# Side-chain replacements in a nanobody directed at a bacterial cytochrome c

The target was a bacterial cytochrome c, a member of a family of heme proteins best known for electron transfer. The site was a largely helical surface, rich in lysines, with nonpolar patches and an adjoining acidic loop.

Target sequence: MKKHIKLLTISSVLALTTWGAVSFAHSEHFTKNTRSAEQSYDFRTSTMSIYKWYLSPMGAMVKGKTEFNAKAFAQYAAGLEAIATINLLEGFPKESGEDHVDDSDAKEKIWSHWEDFETKYKNLQQEAKKLVATTKTGKEADIKAQFKKTAGACAACHKEYKTK

Starting binder, a 121-residue nanobody (VHH): QVQLQESGGGLVQAGGSLRLSCAASGRTDDIDEMGWYRQAPGKERELVATIFLGIVEDYADSVRGRFTIARDNAKNTVYLQMNSLNPEDTAVYYCNAGDSFGFPKKGGDYWGQGTQVTVSS

In silico complex, binder last:
Amino acid sequence: MKKHIKLLTISSVLALTTWGAVSFAHSEHFTKNTRSAEQSYDFRTSTMSIYKWYLSPMGAMVKGKTEFNAKAFAQYAAGLEAIATINLLEGFPKESGEDHVDDSDAKEKIWSHWEDFETKYKNLQQEAKKLVATTKTGKEADIKAQFKKTAGACAACHKEYKTK
Amino acid sequence: QVQLQESGGGLVQAGGSLRLSCAASGRTDDIDEMGWYRQAPGKERELVATIFLGIVEDYADSVRGRFTIARDNAKNTVYLQMNSLNPEDTAVYYCNAGDSFGFPKKGGDYWGQGTQVTVSS
Repeated sequence: MKKHIKLLTISSVLALTTWGAVSFAHSEHFTKNTRSAEQSYDFRTSTMSIYKWYLSPMGAMVKGKTEFNAKAFAQYAAGLEAIATINLLEGFPKESGEDHVDDSDAKEKIWSHWEDFETKYKNLQQEAKKLVATTKTGKEADIKAQFKKTAGACAACHKEYKTK
Repeated sequence: QVQLQESGGGLVQAGGSLRLSCAASGRTDDIDEMGWYRQAPGKERELVATIFLGIVEDYADSVRGRFTIARDNAKNTVYLQMNSLNPEDTAVYYCNAGDSFGFPKKGGDYWGQGTQVTVSS
């Protein structure tokens, strides 16, 4: 008859399992964010800052501001290609340009010319790949020439789609 | 933070040449593009030429083949060589410098005060 008294003390263990469920419910508030025009603006401007980080040292070497260093150039080129794998176009939803986001200089014509905008970004991605390949086998002159083409792909998009 | 000083404007006969200069001073570390824009009386300001990262040149169609943009790295100066000038090139020419790494945000551009170019027939 001592076996029936121990079953009444198990009721307190069930209270601890409901405490775990409450903790799970609190975590949902931090994971259910939606993307707005402002969030998309933040994403694309942050992405461009990372592009600048990798392009600027290579540009300095090409224009003779710093000494050319093939090993460092190859490392910067690899970083540029890595960032070029990001889908930057996701950061340009409709109604997120200069007429909708106060700090944006993204021209509204991006969305009426989307196919051209997309083509220009894909061309940048291709030129970044070529740059990495060139850093592996090319002479200094070849690397500099390919960097000029890669930088030209950046400028082509900005010329058409960035307000001055 | 960045100051741009243009020089080299003036009066020239049709078919002649001029060279404009733009010297940048101040905090220029973030400047990755320089260029020239022009504004004729009664018209909007238009692009003439740009140089990105000191190495990528681009030109308006109306000046391609006649104008050349070049950079002197040692002097932090860009030049616009203007050849075969015609009266339609008459305008105020403005130097521009900025950060153009696709920061799709307003600001960060600097403008000179402009230099007059007048081409007489």

All structures and outcomes described here were computed predictions, untested by experiment. Numbering runs sequentially along each chain rather than by an antibody scheme. Each mutant was made from, and compared with, the best design up to that point, called the template.

## p.Asp30Thr/p.Phe52Ser/p.Val56Pro

When p.Asp30Thr/p.Phe52Ser/p.Val56Pro was put into the binder, predicted affinity fell sharply. In the template, Asp30 of CDR1 formed a salt bridge with target Lys52, while Phe52 and Val56 of CDR2 covered target Ala151, Gly152 and Ala155. The mutant could not be placed reliably. Loss of charge pairing, loss of nonpolar cover and proline's backbone constraint could each have contributed.

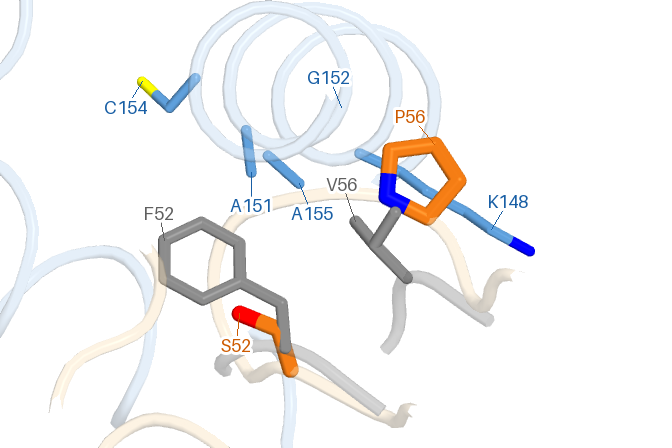
Replacements p.Val56Pro/p.Phe52Ser are laid onto the template's pose, with old side chains gray, new ones orange and target residues, including Ala151, Gly152 and Ala155, blue. Here and below, any dashes link polar atoms that lie close in one sampled model; a bond that most other predictions lack is treated as absent in the text.

## p.Phe52Leu/p.Asp99Glu/p.Lys105Ile

The prediction classed p.Phe52Leu/p.Asp99Glu/p.Lys105Ile as affinity-reducing. Binder Leu52 still met target Ala155 but no longer Ala151. In CDR3, Glu99 kept the salt bridge to target Lys52 without the accompanying packing, and Ile105 gave up contact with target Asp103. Gains elsewhere, including a salt bridge from binder Asp32 to target Lys52, apparently did not compensate.

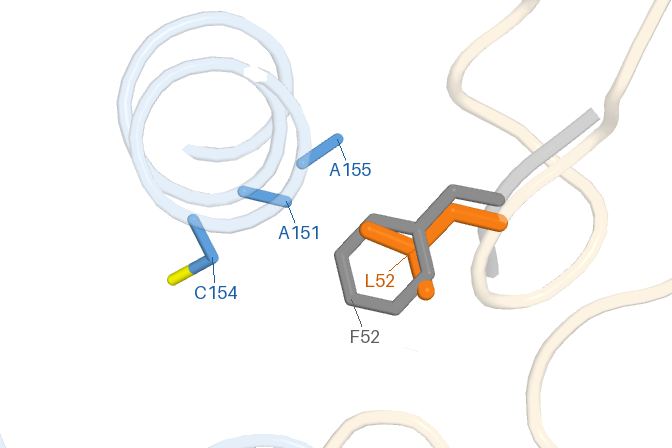
Replacement p.Phe52Leu is shown with target Ala151, Cys154 and Ala155.

## p.Phe101His/p.Phe103Leu/p.Pro104Gly

The set p.Phe101His/p.Phe103Leu/p.Pro104Gly amounted to a downgrade in predicted binding. In the template's CDR3, Phe101 lay against target Lys52 and Leu55, Phe103 against target Ser49, and Pro104 against target Thr45. The mutant docked differently, its His101 grazing target Lys63 and the other two finding no lasting partner. Smaller side chains and a more flexible loop may have loosened the original fit.

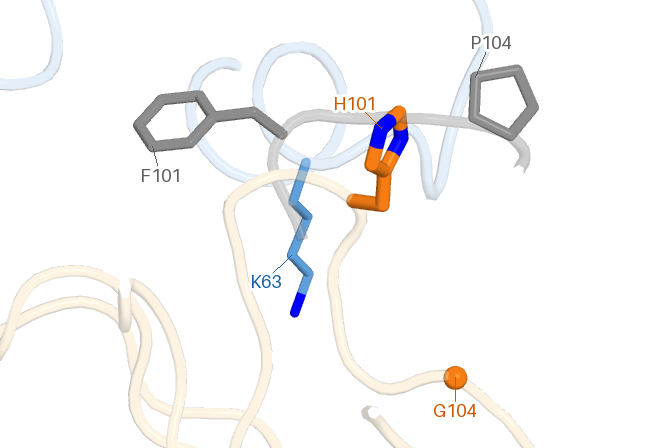
Replacements p.Phe101His/p.Pro104Gly are shown with target Lys63, the old binder laid onto the new pose.

## p.Ile55Lys/p.Asp58Glu

In modelled binding, the p.Ile55Lys/p.Asp58Glu mutant was severely impaired. Ile55 of CDR2 had nestled against target Val62, Phe147 and Lys148, and binder Asp58 had paired with target Lys159. No dependable pose emerged. A positive charge on a nonpolar patch flanked by lysines was a plausible cause, although the longer acid may have shared responsibility.

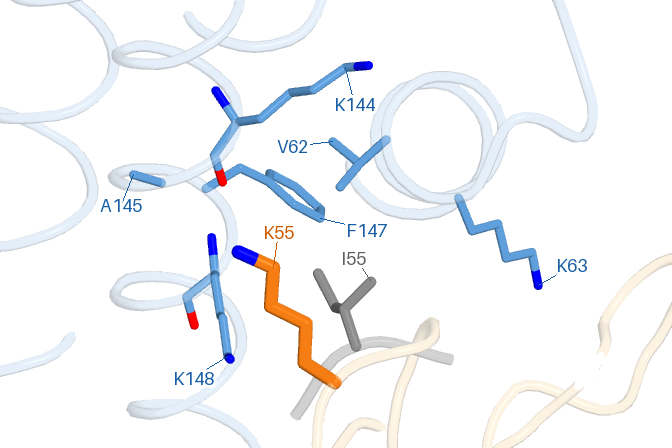
Replacement p.Ile55Lys is laid onto the template's pose near target Val62, Lys63, Phe147 and Lys148.

## p.Glu33Trp/p.Asp58Lys/p.Phe103Val

The combination p.Glu33Trp/p.Asp58Lys/p.Phe103Val appeared to hurt predicted binding badly. In CDR1, position 33 traded a salt bridge with target Lys164 for packing against target Ala155 and His158, and binder Asn96 lost its hydrogen bond to that lysine. Binder Lys58 put a like charge against target Lys159, while Val103 of CDR3 met target Thr45 instead of Ser49. The two lost salt bridges offered a likely explanation.

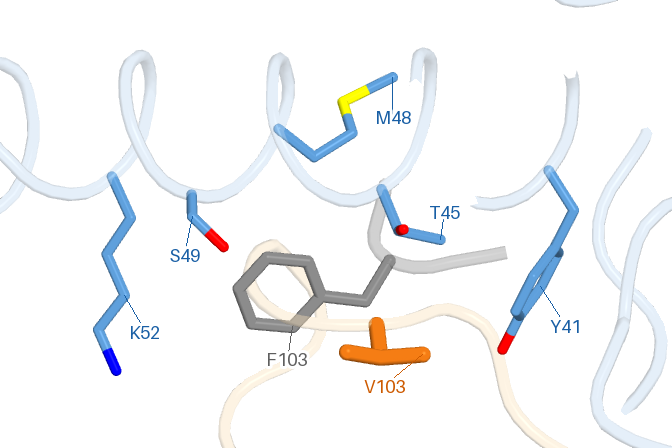
Replacement p.Phe103Val is shown with target Thr45, Met48 and Ser49.

## p.Tyr59Asp

When p.Tyr59Asp was introduced, predicted affinity held, and the template was retained. Tyrosine and aspartate at this CDR2 position both merely brushed target Lys159, so the added acid was probably too peripheral to matter. A new contact between binder Phe103 and target Lys162 brought no evident benefit.

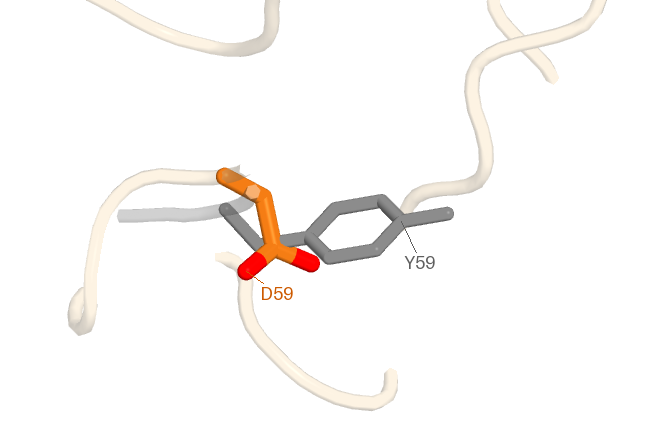
Replacement p.Tyr59Asp is shown with no target residue near enough to draw.

## p.Val56Asp/p.Pro104Tyr

Mutant p.Val56Asp/p.Pro104Tyr was computed to be affinity-reducing. Binder Asp56 kept contact with target Gly152 and gained a salt bridge to target Lys159, but left target Ala151. Binder Tyr104 exchanged proline's contact with target Thr45 for a backbone hydrogen bond to target Asp105. The new polar bonds may not have repaid the lost packing and the cost of shedding water.

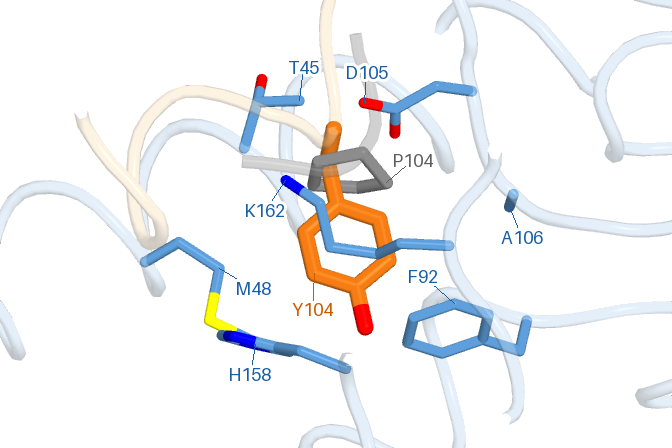
Replacement p.Pro104Tyr is shown with target Thr45, Met48, Phe92 and Asp105.

## p.Ser100Asp/p.Phe101Leu

The pair p.Ser100Asp/p.Phe101Leu could be regarded as neutral for predicted binding and was not kept. Where Ser100 of CDR3 had bonded to target His158 through its backbone, Asp100 hydrogen-bonded and packed against that histidine and formed a salt bridge with target Lys162. Binder Leu101 preserved the contacts with target Lys52 and Leu55, suggesting that a ring was dispensable there. The contacts did not explain why the additions earned nothing.

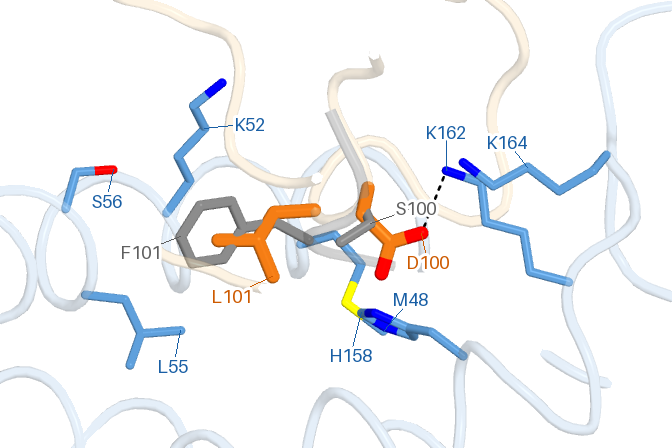
Replacements p.Phe101Leu/p.Ser100Asp are shown with target Lys52, Leu55, His158 and Lys162.

## p.Gly98Ser/p.Pro104Ser/p.Lys106Arg

In predicted binding, the p.Gly98Ser/p.Pro104Ser/p.Lys106Arg mutant was improved, and it became the template. All three positions lay in CDR3. Ser98 hydrogen-bonded to target Lys164, where glycine had had no stable partner. Binder Ser104 left target Thr45 to pack against and hydrogen-bond with target Tyr41, adding a backbone bond to target Asp105. Binder Arg106 remained against target Asp103, with a salt bridge in place of a backbone bond.

Elsewhere, binder Asp32 gained a salt bridge to target Lys52, while binder Asp109 lost its own to target Lys164. A better polar match to the acidic loop and its surroundings probably helped, but no single replacement could be credited.

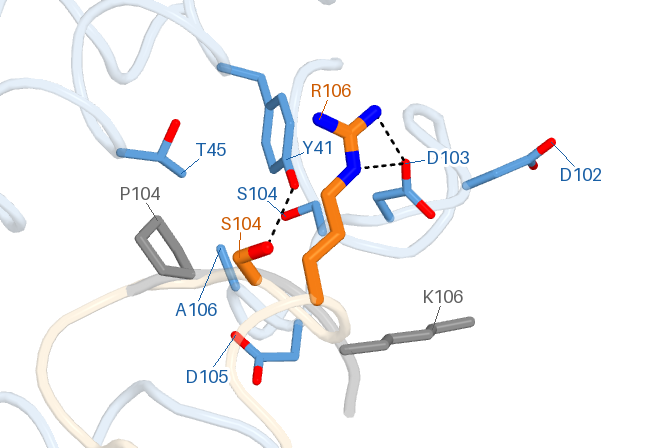
Replacements p.Pro104Ser/p.Lys106Arg are shown with target Tyr41, Thr45, Asp103 and Asp105.

## p.Asp30Trp/p.Asp32Arg/p.Phe52Ile

The set p.Asp30Trp/p.Asp32Arg/p.Phe52Ile seemed to do great harm to modelled binding. Both CDR1 aspartates had formed salt bridges with target Lys52, and binder Phe52 had covered target Ala151, Cys154 and Ala155. The mutant had no trustworthy pose. Exchanging attraction for repulsion near the lysine, or a flat ring for a branched chain, could have been responsible.

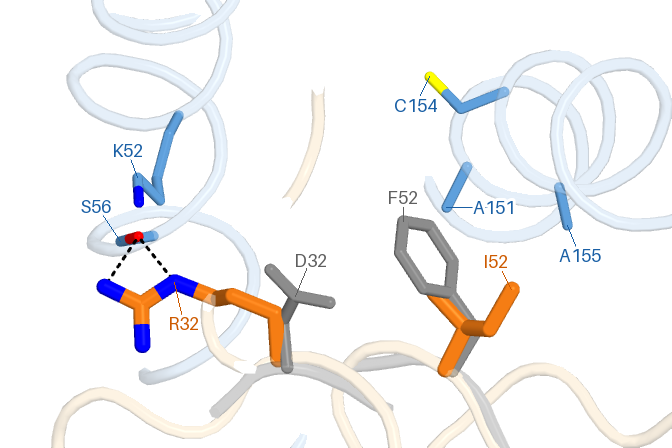
Replacements p.Phe52Ile/p.Asp32Arg are shown with target Lys52, Ala151, Cys154 and Ala155.

## p.Phe52Lys

When p.Phe52Lys alone entered the binder, predicted affinity dropped steeply. The ring's contacts with target Ala151, Cys154 and Ala155 were removed, and no reliable complex was found. Such small residues leave a shallow nonpolar face on a helix, which presumably suited a broad ring far better than a flexible cation. That reading also fitted the mutants carrying serine, leucine or isoleucine here.

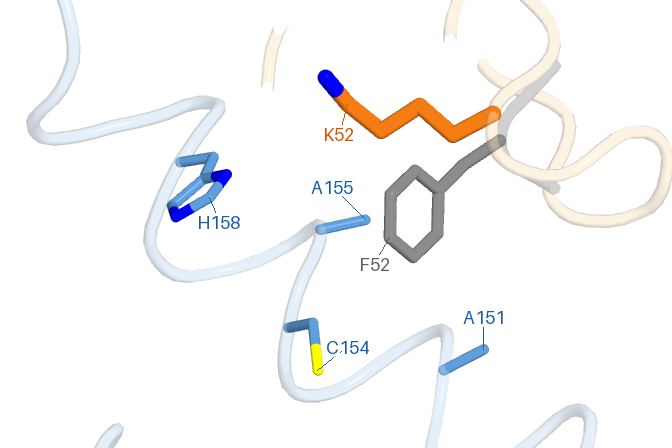
Replacement p.Phe52Lys is shown with target Ala151, Cys154, Ala155 and His158.

## p.Leu53Arg/p.Gly102Asn

The prediction classed p.Leu53Arg/p.Gly102Asn as strongly affinity-reducing. Leu53 of CDR2 had rested on target Phe147, while Gly102 of CDR3 had only skimmed target Met48, Asp105 and Lys162. The mutant's placement was uncertain. Arginine may have been unwelcome on that nonpolar spot, though an effect of asparagine on loop shape could not be excluded.

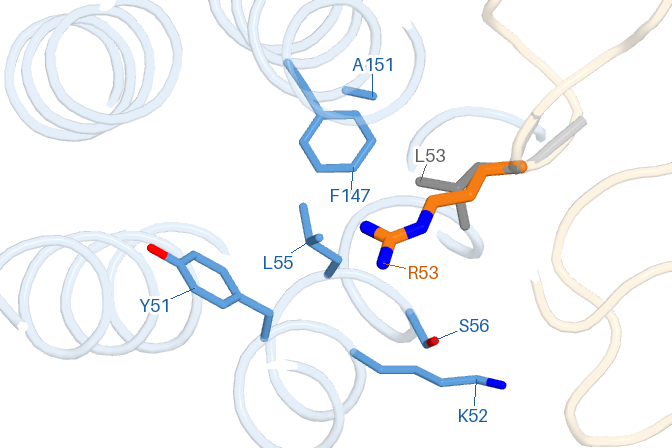
Replacement p.Leu53Arg is laid onto the template's pose near target Lys52, Leu55 and Phe147.

## p.Asp99Asn/p.Phe101Trp/p.Gly102Phe

The set p.Asp99Asn/p.Phe101Trp/p.Gly102Phe counted as neutral for computed binding and was not carried forward. Binder Asn99 lost the salt bridge to target Lys52 and a backbone bond to target Lys162. Binder Trp101 left target Lys52 and Leu55 for glancing contact with Met48 and Ser49. Binder Phe102, however, settled against target Met48 and His158, so gains and losses may have cancelled.

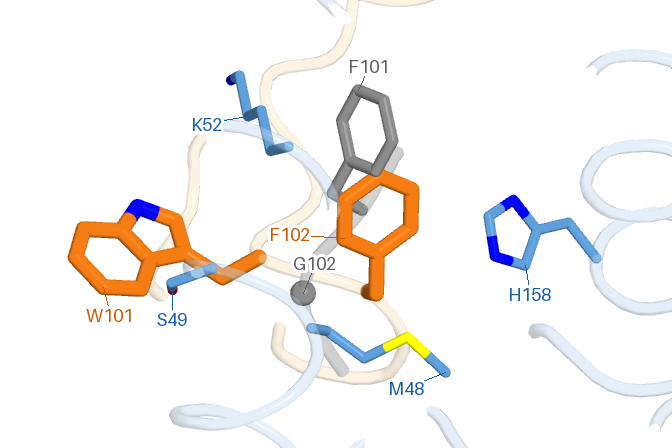
Replacements p.Phe101Trp/p.Gly102Phe are shown with target Met48, Ser49, Lys52 and His158, the old binder laid onto the new pose.

## p.Gly102Trp

In expected binding, the p.Gly102Trp mutant was essentially unchanged, and the template stood. Where glycine had made only faint contact, tryptophan leaned on target Met48 and hydrogen-bonded to target Ser49. Binder Asp109 also regained its salt bridge to target Lys164. The position evidently had room for bulk, but the extra contacts gave no clear advantage.

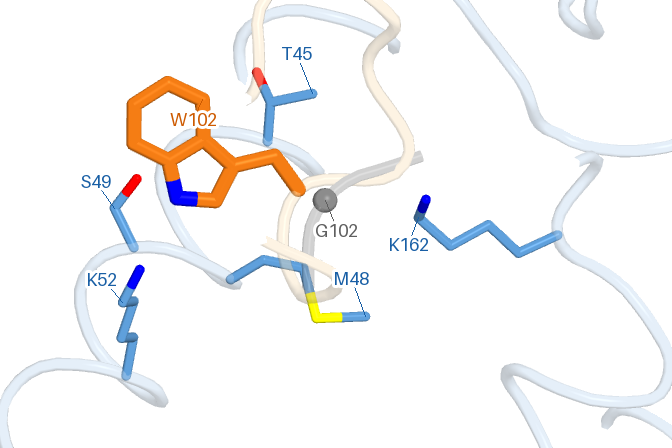
Replacement p.Gly102Trp is shown with target Thr45, Met48 and Ser49.

## p.Phe103Trp

The single replacement p.Phe103Trp appeared to help predicted binding and joined the template. Binder Phe103, originally against target Ser49, by now occupied a pocket lined by target Met48, Phe92, Ala106, His158, Tyr161 and Lys162, with a backbone bond to target Asp105. Tryptophan kept all of this, reached target Cys157 and hydrogen-bonded to target His158. Binder Ser104 also gained a bond to the backbone of target Asp103. The indole probably filled the pocket better while supplying a donor that phenylalanine lacks.

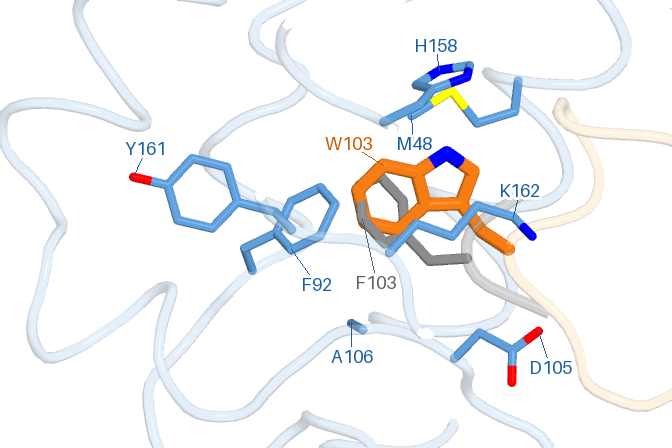
Replacement p.Phe103Trp is shown with target Met48, Phe92, His158 and Tyr161.

## p.Ile55Val/p.Asp109Asn

When p.Ile55Val/p.Asp109Asn was added, predicted affinity rose, and both replacements were kept. Val55 of CDR2 retained the contacts with target Val62, Phe147 and Lys148 and added target Lys63. Asn109 of CDR3 gave up a salt bridge to target Lys164, present again in this template, while framework Trp111 came to rest against that lysine. The shorter valine may have allowed closer seating, but the two effects were not separated.

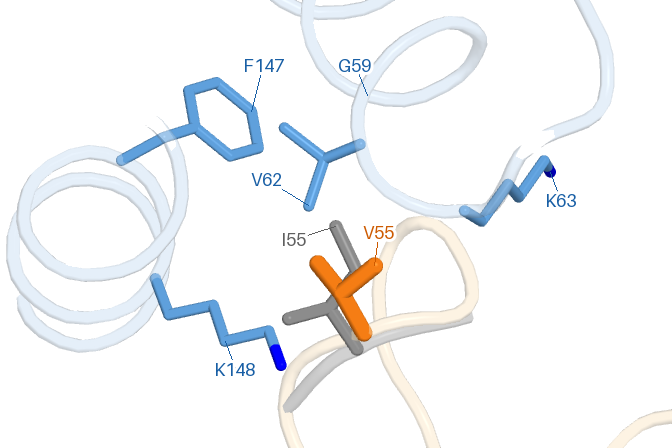
Replacement p.Ile55Val is shown with target Val62, Lys63, Phe147 and Lys148.

## The resulting design

The best design overall carried p.Ile55Val/p.Gly98Ser/p.Phe103Trp/p.Pro104Ser/p.Lys106Arg/p.Asp109Asn. It was predicted to bind far better than the starting nanobody, and its interface was modelled with confidence.

Final sequence: QVQLQESGGGLVQAGGSLRLSCAASGRTDDIDEMGWYRQAPGKERELVATIFLGVVEDYADSVRGRFTIARDNAKNTVYLQMNSLNPEDTAVYYCNASDSFGWSKRGGNYWGQGTQVTVSS

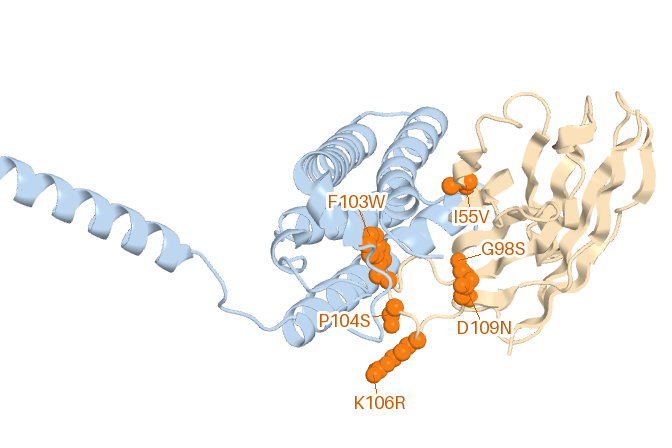
The final complex is shown with the target pale blue, the binder pale orange and side chains that differ from the start as orange spheres.

## What the predictions favored

The predictions favored two aromatic anchors in the binder, each supported by a single replacement: phenylalanine at 52, over target Ala151, Cys154 and Ala155, and tryptophan at 103, in the pocket around target Met48, Phe92 and His158. Evidence from combined replacements pointed to aliphatic side chains at binder positions 53, 55 and 56.

Around these anchors, the favored design complemented the target's charges. Binder acids at 32 and 99 met target Lys52, the acid at 58 met target Lys159, and the acid at 33 met target Lys164. Small hydrogen-bonding serines at 98 and 104 were favored together with Arg106, which joined binder Lys105 in facing the acidic loop. Binder positions 59 and 99 to 102 tolerated some variation without profit.

The changes to avoid, as judged mostly from combined replacements, were removing the ring at binder 52 or 103, charging the nonpolar face of CDR2, and exchanging acids for bases opposite the target's lysines.